# Editing a minibinder against a Zn-ribbon OB-fold protein

A phenylalanine on a short helix marks one edge of this site, beside a sheet of threonines and hydrophobic residues flanked by loops. The target is the Zn-ribbon domain-containing OB-fold protein of Halomicroarcula marina, and the binder is a helical minibinder of 94 residues.

Target sequence: MSPDQDQRRGHDAFLDAVDADDAFYVECSNGHGSLPPRRACPHCGDQQLAERSLPETGRVQAHTVVHVPTEEFAGRAPYVTAIADFGPVTLTGLVVDSRAEDVENGMTVAVDTDETPEGDTSALVFVPR

Starting binder: SSEFEEAKKIFDKLVGNYSPEERKELFKIFLDLFREIRKAGRKLSGEEVSRIVEKVLRRHGYDPEEFLKDPEYFQFYLAIQILAHKIAQVLNNQ

Co-folded model of the target and the binder:
Amino acid sequence: MSPDQDQRRGHDAFLDAVDADDAFYVECSNGHGSLPPRRACPHCGDQQLAERSLPETGRVQAHTVVHVPTEEFAGRAPYVTAIADFGPVTLTGLVVDSRAEDVENGMTVAVDTDETPEGDTSALVFVPR
Amino acid sequence: SSEFEEAKKIFDKLVGNYSPEERKELFKIFLDLFREIRKAGRKLSGEEVSRIVEKVLRRHGYDPEEFLKDPEYFQFYLAIQILAHKIAQVLNNQ
Repeated sequence: MSPDQDQRRGHDAFLDAVDADDAFYVECSNGHGSLPPRRACPHCGDQQLAERSLPETGRVQAHTVVHVPTEEFAGRAPYVTAIADFGPVTLTGLVVDSRAEDVENGMTVAVDTDETPEGDTSALVFVPR
Repeated sequence: SSEFEEAKKIFDKLVGNYSPEERKELFKIFLDLFREIRKAGRKLSGEEVSRIVEKVLRRHGYDPEEFLKDPEYFQFYLAIQILAHKIAQVLNNQ
């Protein structure tokens, strides 16, 4: 049996798993964690990949406020984006359920999904713990 | 420069999940962001930094409007915004 033929791939698969409360990352045989799930490890090219449960929380490593310059997006900006360390992987997403001034490095967050600021696709978000 | 090396450390943290080929493209964007922000020669507002991001992304063949419609490209757009704002912080702390 070849597990690579049954593995979930792409960012959409990761977001679906977050929605299903089954968030995961992939780990190669050399111990590198990565997302989105790809056919090969982006660090070393190893194709022996296994799904692992994503830790329930991560820590914000960096954040900023994003300003959208066009008037079509005025009702959605400004918004906060962050990089969060979940141990085996780092993730980038929007910070929700928090005022921008309350977001700080070291903050504990959990993953969720929400619509993009334009409202037409899903995005990875971080919810304060 | 020490400013460049400090900005490079931020870049290295951001690209952890990308392939070597993707990292090369991202590094070209990083260099362009660093150059544009340094060229301004003054403290930039958050909005001005965000506008530089969009200018640089268009220069590299990306359409920022399309990033808002695709979750994977949206992740990339957000990461580049973080990188640019951190570069600006490094350069404006003089």

Every structure and every effect on binding here is computed, not measured. The starting design is our initial lead, and each mutant is made from, and compared with, the current lead.

## E22K+E72P

By the model's reckoning, E22K+E72P is a weaker binder than the current lead. Binder E22, in helix 2, forms a salt bridge with target R38, whereas lysine finds no steady partner. The proline in helix 5 still packs on target H11. Charge reversal is a plausible cause, though proline could also disturb the helix. We keep neither edit.

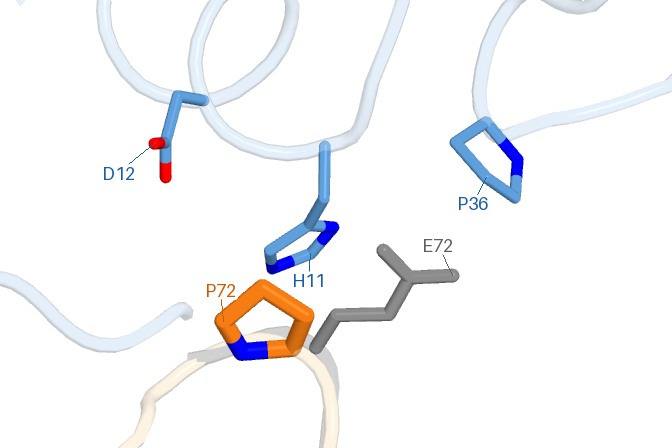
Binder edit E72P beside target H11, D12 and P36, with the old side chain gray, the new one orange and target residues blue. The close-ups each come from a single predicted structure, whose polar contacts are dashed; the description keeps to bonds found in a majority of the models.

## K86Q

With K86Q, the binder's predicted grip stays about as it was. The helix 5 lysine hydrogen-bonds to the backbone of target H63, while glutamine rests against neighboring A62 instead. That bond seems dispensable, but the lead keeps its lysine.

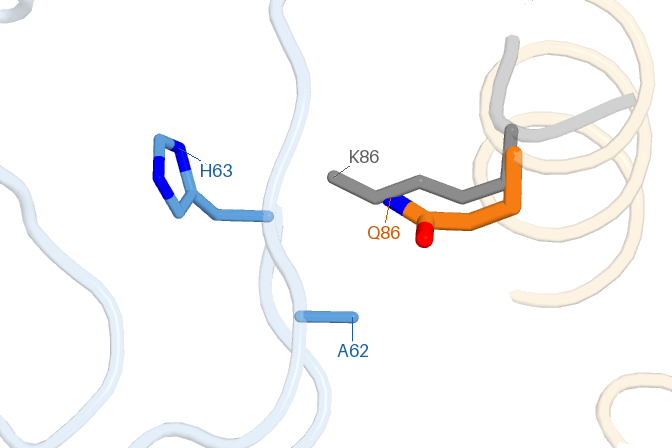
Binder edit K86Q with target A62 and H63.

## E72L

For E72L, predicted binding is flat. Leucine retains the glutamate's packing on target H11 and also reaches P36. Evidently this binder position needs no charge, and extra hydrophobic contact buys little. The lead stands.

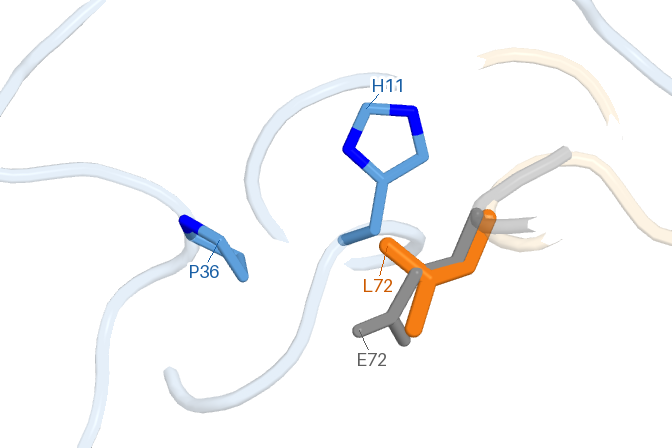
Binder edit E72L with target H11 and P36.

## N17I+Q75W

N17I+Q75W makes the modelled hold far looser. In the lead, loop residue N17 packs on target L35 and makes backbone-mediated hydrogen bonds with R38 and T90. Binder Q75, in helix 5, touches target H11 and bonds to the T92 backbone.

The mutant cannot be placed reliably, so we have no new contacts to read. Losing the amides or accommodating tryptophan could each be responsible. Both edits are dropped.

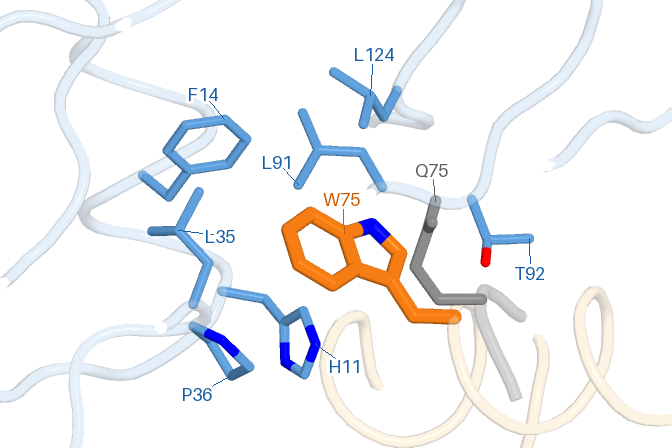
Binder edit Q75W among target H11, L35, P36 and T92.

## E47I+L68V

The model rates E47I+L68V about as good a binder as the current lead. In helix 3, isoleucine keeps the glutamate's contact with target H67 and adds P69. In helix 4, valine packs on target F73 and E118 as leucine does, but without the backbone hydrogen bond to T116. These modest exchanges are not adopted.

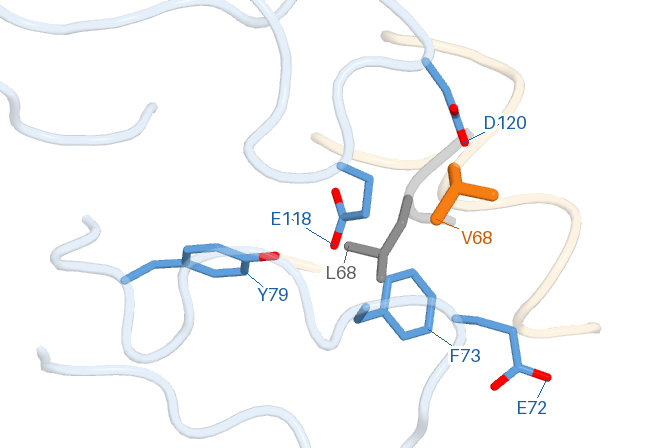
Binder edit L68V near target F73, Y79 and E118.

## L68A

Trimming the binder by L68A leaves its computed grip essentially unchanged. Alanine gives up the contacts with target F73, E118 and T116, and only grazes T121. Despite looking well engaged, the leucine apparently contributes little. We stay with the lead.

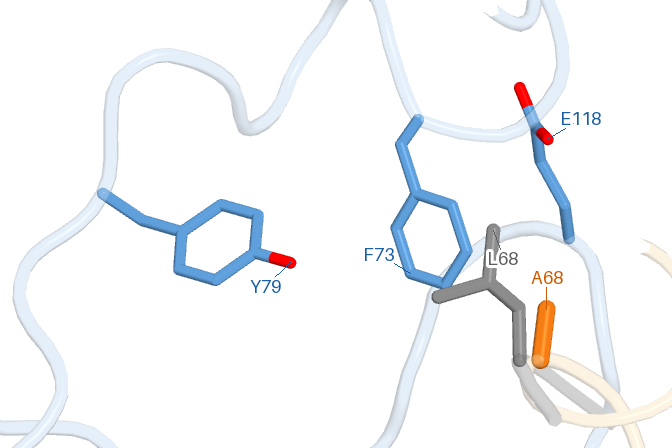
Binder edit L68A near target F73, Y79 and E118.

## F74V

The prediction for F74V is that binding holds level. The helix 5 phenylalanine lies against target L94, T116, P117 and A123, while valine packs on F73 instead. A smaller hydrophobe seems sufficient, although the contacts do not explain why losing so much packing costs so little. The lead is unchanged.

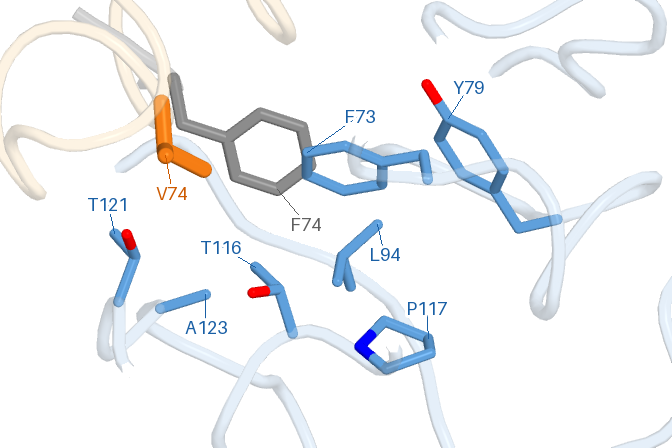
Binder edit F74V among target F73, L94, T116, P117 and A123.

## E47A+P71E

E47A+P71E gives a predicted hold neither tighter nor looser. Alanine still touches target H67, again suggesting that binder position 47 is permissive. In helix 5, P71 packs on target L15 and T121. Glutamate keeps L15, trades T121 for H11 and A123, and bonds to the L124 backbone. With no net gain, neither edit is retained.

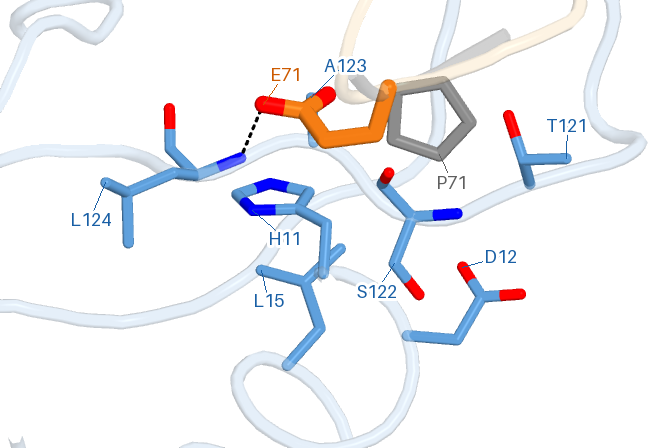
Binder edit P71E among target H11, L15, T121, A123 and L124.

## L68A+I82V

In the model, L68A+I82V binds about as well as the current lead. Alanine here retains only the contact with target F73. Binder I82, in helix 5, sits on the sheet at target T64, T81, A82 and I83, and valine reaches all but A82. A shorter branched hydrophobe appears adequate, but the lead remains.

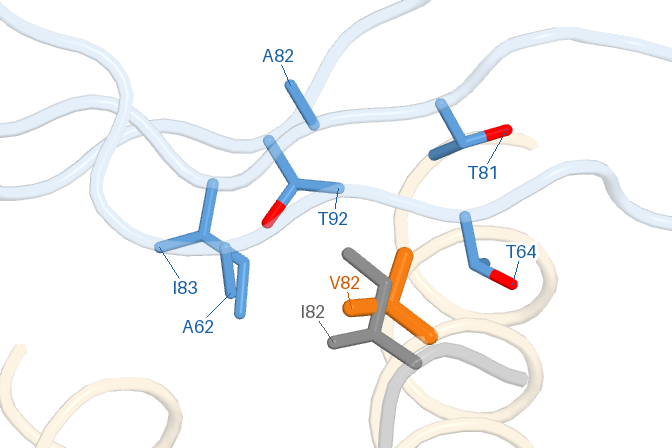
Binder edit I82V over target T64, T81, A82 and I83.

## Y18E+E22K

Altering the binder by Y18E+E22K loosens its predicted grip. Loop residue Y18 only brushes target R38 and P42, and its replacement forms a salt bridge with R38. Meanwhile, K22 again forfeits the original bridge.

Both mutants carrying E22K fare worse, which suggests that a positive charge near the target's arginine is unwelcome, though the edit is never tested alone. We discard the pair.

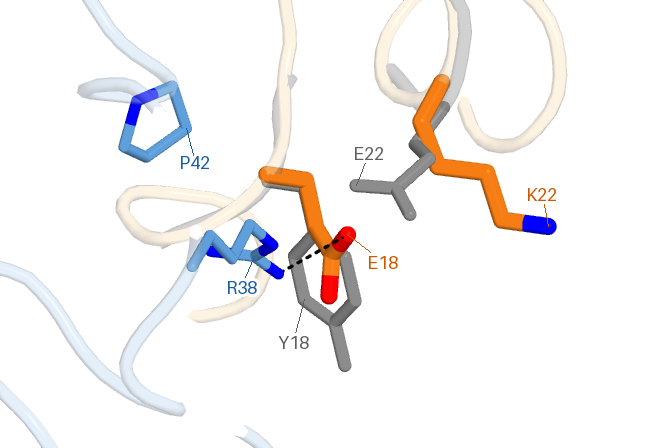
Binder edits Y18E+E22K with target R38 and P42.

## N17Q+S50D

For N17Q+S50D, computed binding is up. Glutamine packs on target T90 in place of the asparagine's wider network. In helix 3, S50 touches target H67 and bonds to its backbone. Aspartate bonds to the backbones of both H67 and V68, and packs on V66 and V68.

A carboxylate is well suited to accepting hydrogen bonds from exposed backbone amides. That may explain the gain, but we cannot separate the edits. Both enter the current lead.

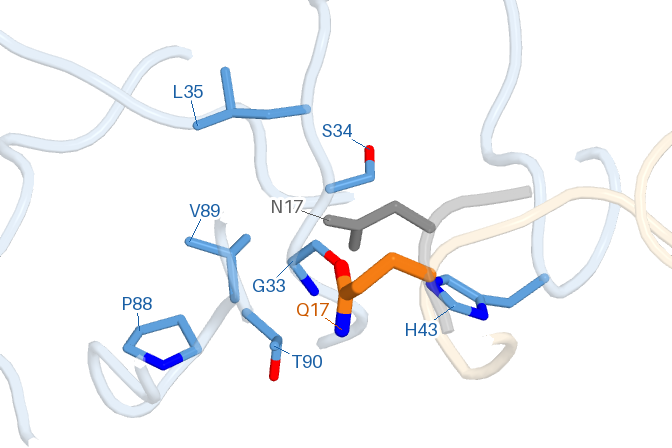
Binder edit N17Q near target L35, H43 and T90.

## S19I

S19I tightens the modelled hold. This binder loop position moves its contact from target P42 to R38, whose aliphatic stem can support a hydrophobic side chain. Nearby, binder Q17 gains packing on target L91 and a hydrogen bond to T92.

The gain belongs to this single edit, perhaps through reseating the loop as much as through direct packing. It is carried forward.

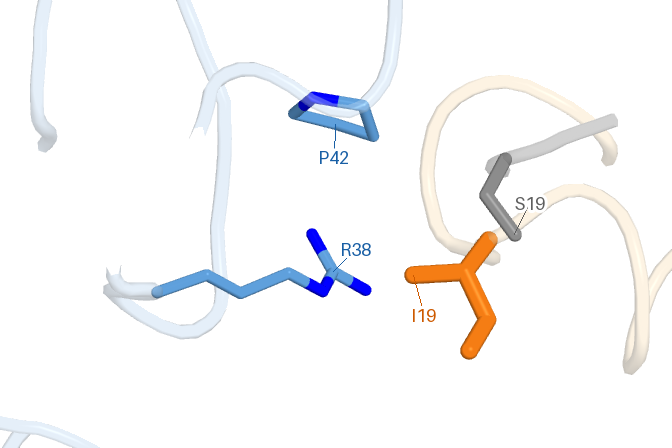
Binder edit S19I with target R38 and P42.

## E72D+A79K

The model makes E72D+A79K a weaker binder than the current lead. The shorter aspartate scarcely reaches target H11, on which glutamate packs. In helix 5, lysine presses on target T92 where alanine hardly touches it, and binder Q17 loses its contacts with target T90, L91 and T92. The lysine may be crowding out that glutamine, though the aspartate could contribute. Neither is kept.

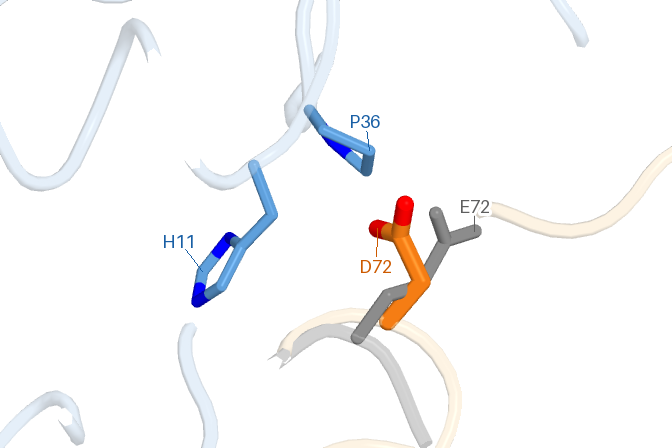
Binder edit E72D with target H11 and P36.

## P71S+A79F

With P71S+A79F, the predicted grip tightens. Serine exchanges proline's packing on target L15 and T121 for hydrogen bonds to H11 and D12, plus a backbone bond to T121. Phenylalanine reaches target I83, beyond alanine's faint contact with T92. Binder L14 also gains target Q61 and A62, and I19 shifts from target R38 to P42.

A hydroxyl facing polar residues and a ring facing a hydrophobe both make chemical sense, so the credit stays with the pair. This becomes the current lead.

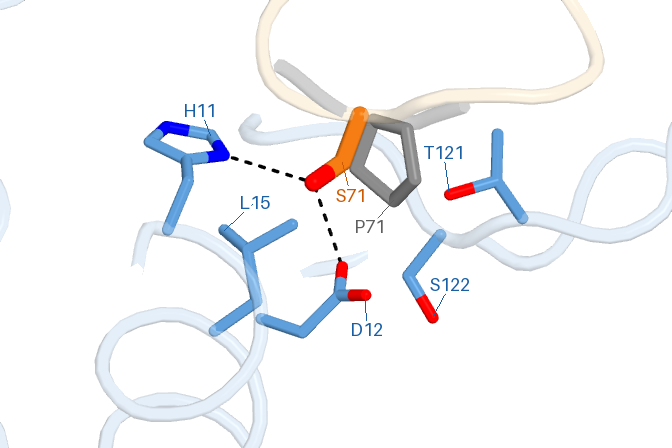
Binder edit P71S among target H11, D12, L15 and T121.

## Q75R+L78F

For Q75R+L78F, predicted binding is sharply down. Binder Q75 now hydrogen-bonds to target H11 and the T92 backbone. Arginine loses those bonds, packs on H11 and P36, and brings its charge close to target R38.

Binder L78, in helix 5, lies on target Y79, T81, G93 and L94. Phenylalanine keeps these and adds F73, but binder S71 loses its bonds to target H11 and T121. Repulsion and crowding may both be at work. We reject the pair.

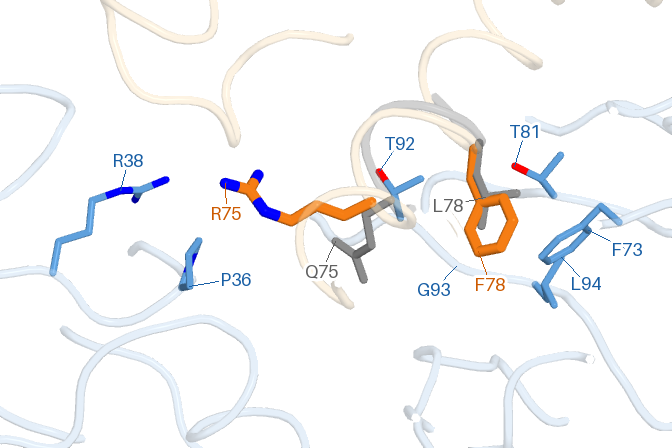
Binder edits Q75R+L78F among target P36, R38, F73, T92 and G93.

## E54L+L78F

E54L+L78F leaves the computed hold looser. Binder position 54, in helix 3, only skims the target loop around T70 with either side chain. F78 again adds target F73, while binder S71 again loses its bond to target T121 and binder F74 comes off target L94.

The recurring disturbance suggests that the ring is too bulky here. The milder drop also hints that Q75R adds its own penalty in the previous mutant. The lead stands.

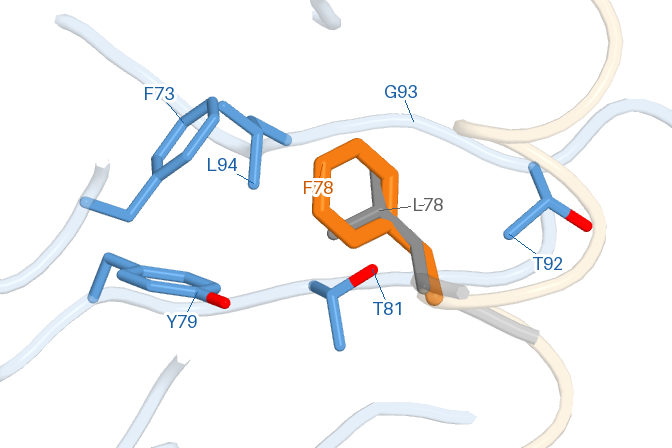
Binder edit L78F over target F73, Y79, T81, G93 and L94.

## P64A

By the model's account, P64A binds about as well as the current lead. The helix 4 proline lightly touches target T70. Alanine packs against it, and binder E54 gains a bond to its backbone. These local adjustments bring no clear benefit, and proline stays.

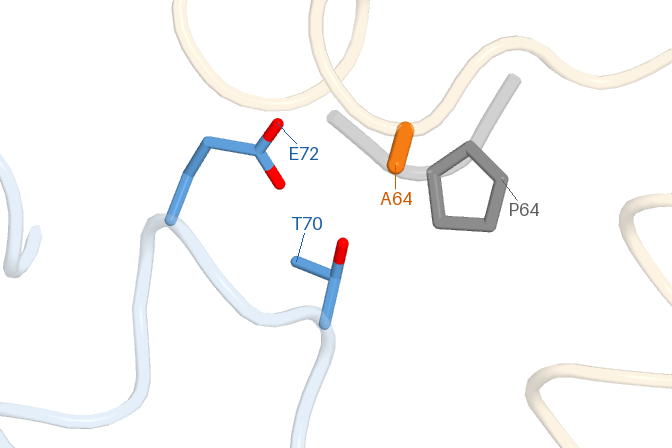
Binder edit P64A with target T70 and E72.

## F74Q+Q81S

F74Q+Q81S greatly loosens the predicted grip. Glutamine at 74 keeps target F73 but abandons L94 and A123, hydrogen-bonding instead to target E72 and T121. Binder Q81, in helix 5, packs on target V66 and bonds to Y79, whereas serine is too short to do either well.

Since valine is tolerated at 74 in the starting design, losing the ring alone is an unlikely explanation. Polarity there, the shortened side chain at 81, or both may be responsible. Neither edit is retained.

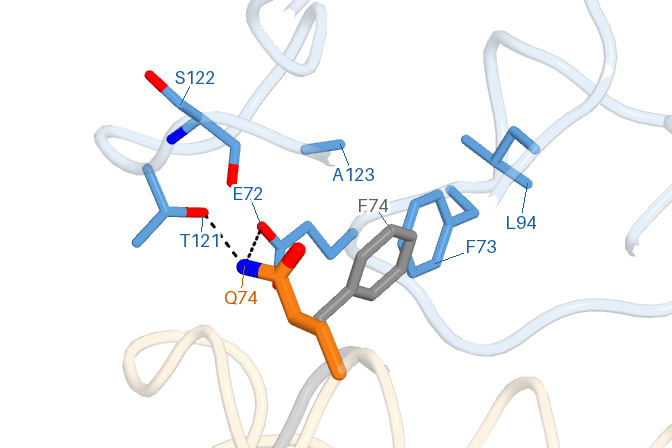
Binder edit F74Q among target E72, F73, L94, T121 and A123.

## What the target wants

The best design carries N17Q+S19I+S50D+P71S+A79F. It is predicted to bind far better than the start, with a confidently modelled interface.

Final binder: SSEFEEAKKIFDKLVGQYIPEERKELFKIFLDLFREIRKAGRKLSGEEVDRIVEKVLRRHGYDPEEFLKDSEYFQFYLFIQILAHKIAQVLNNQ

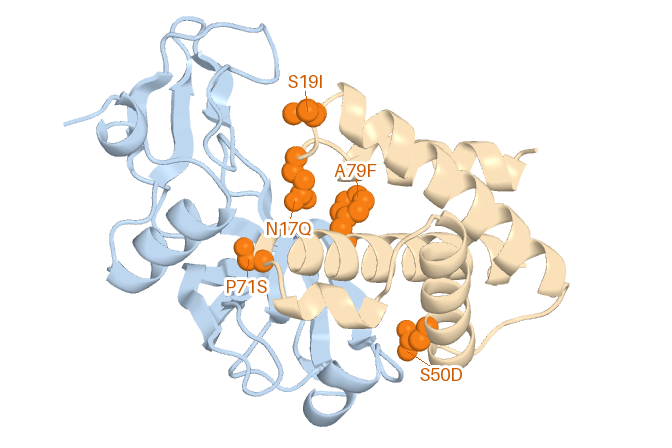
The final complex, with the target pale blue, the binder pale orange and side chains that differ from the start as orange spheres.

The predictions favor an interface carried by binder helix 5, with hydrophobes against the target's sheet: leucine at 78 over G93 and L94, isoleucine or valine at 82 over T81 and I83, phenylalanine at 79 against I83, and a nonpolar residue at 74. Around these they favor neutral hydrogen-bonding groups, with serine at 71 facing target H11 and D12, glutamine at 75 facing H11 and T92, and glutamine at 81 facing Y79.

On the flanks, the favored binder has aspartate at 50 against the target's H67 and V68 backbone, glutamine at 17 by T92, isoleucine at 19 by R38 and P42, and glutamate at 22 opposite R38. Binder positions 47, 64, 68 and 86 tolerate the replacements tried.

The predictions argue against positive charge near target R38, bulky replacements at binder 75 or 78, lysine at 79, and making 74 polar while shortening 81. These cautions, like the preferences at 17, 50, 71 and 79, rest on paired edits, so they are firmer for the combinations than for any one residue.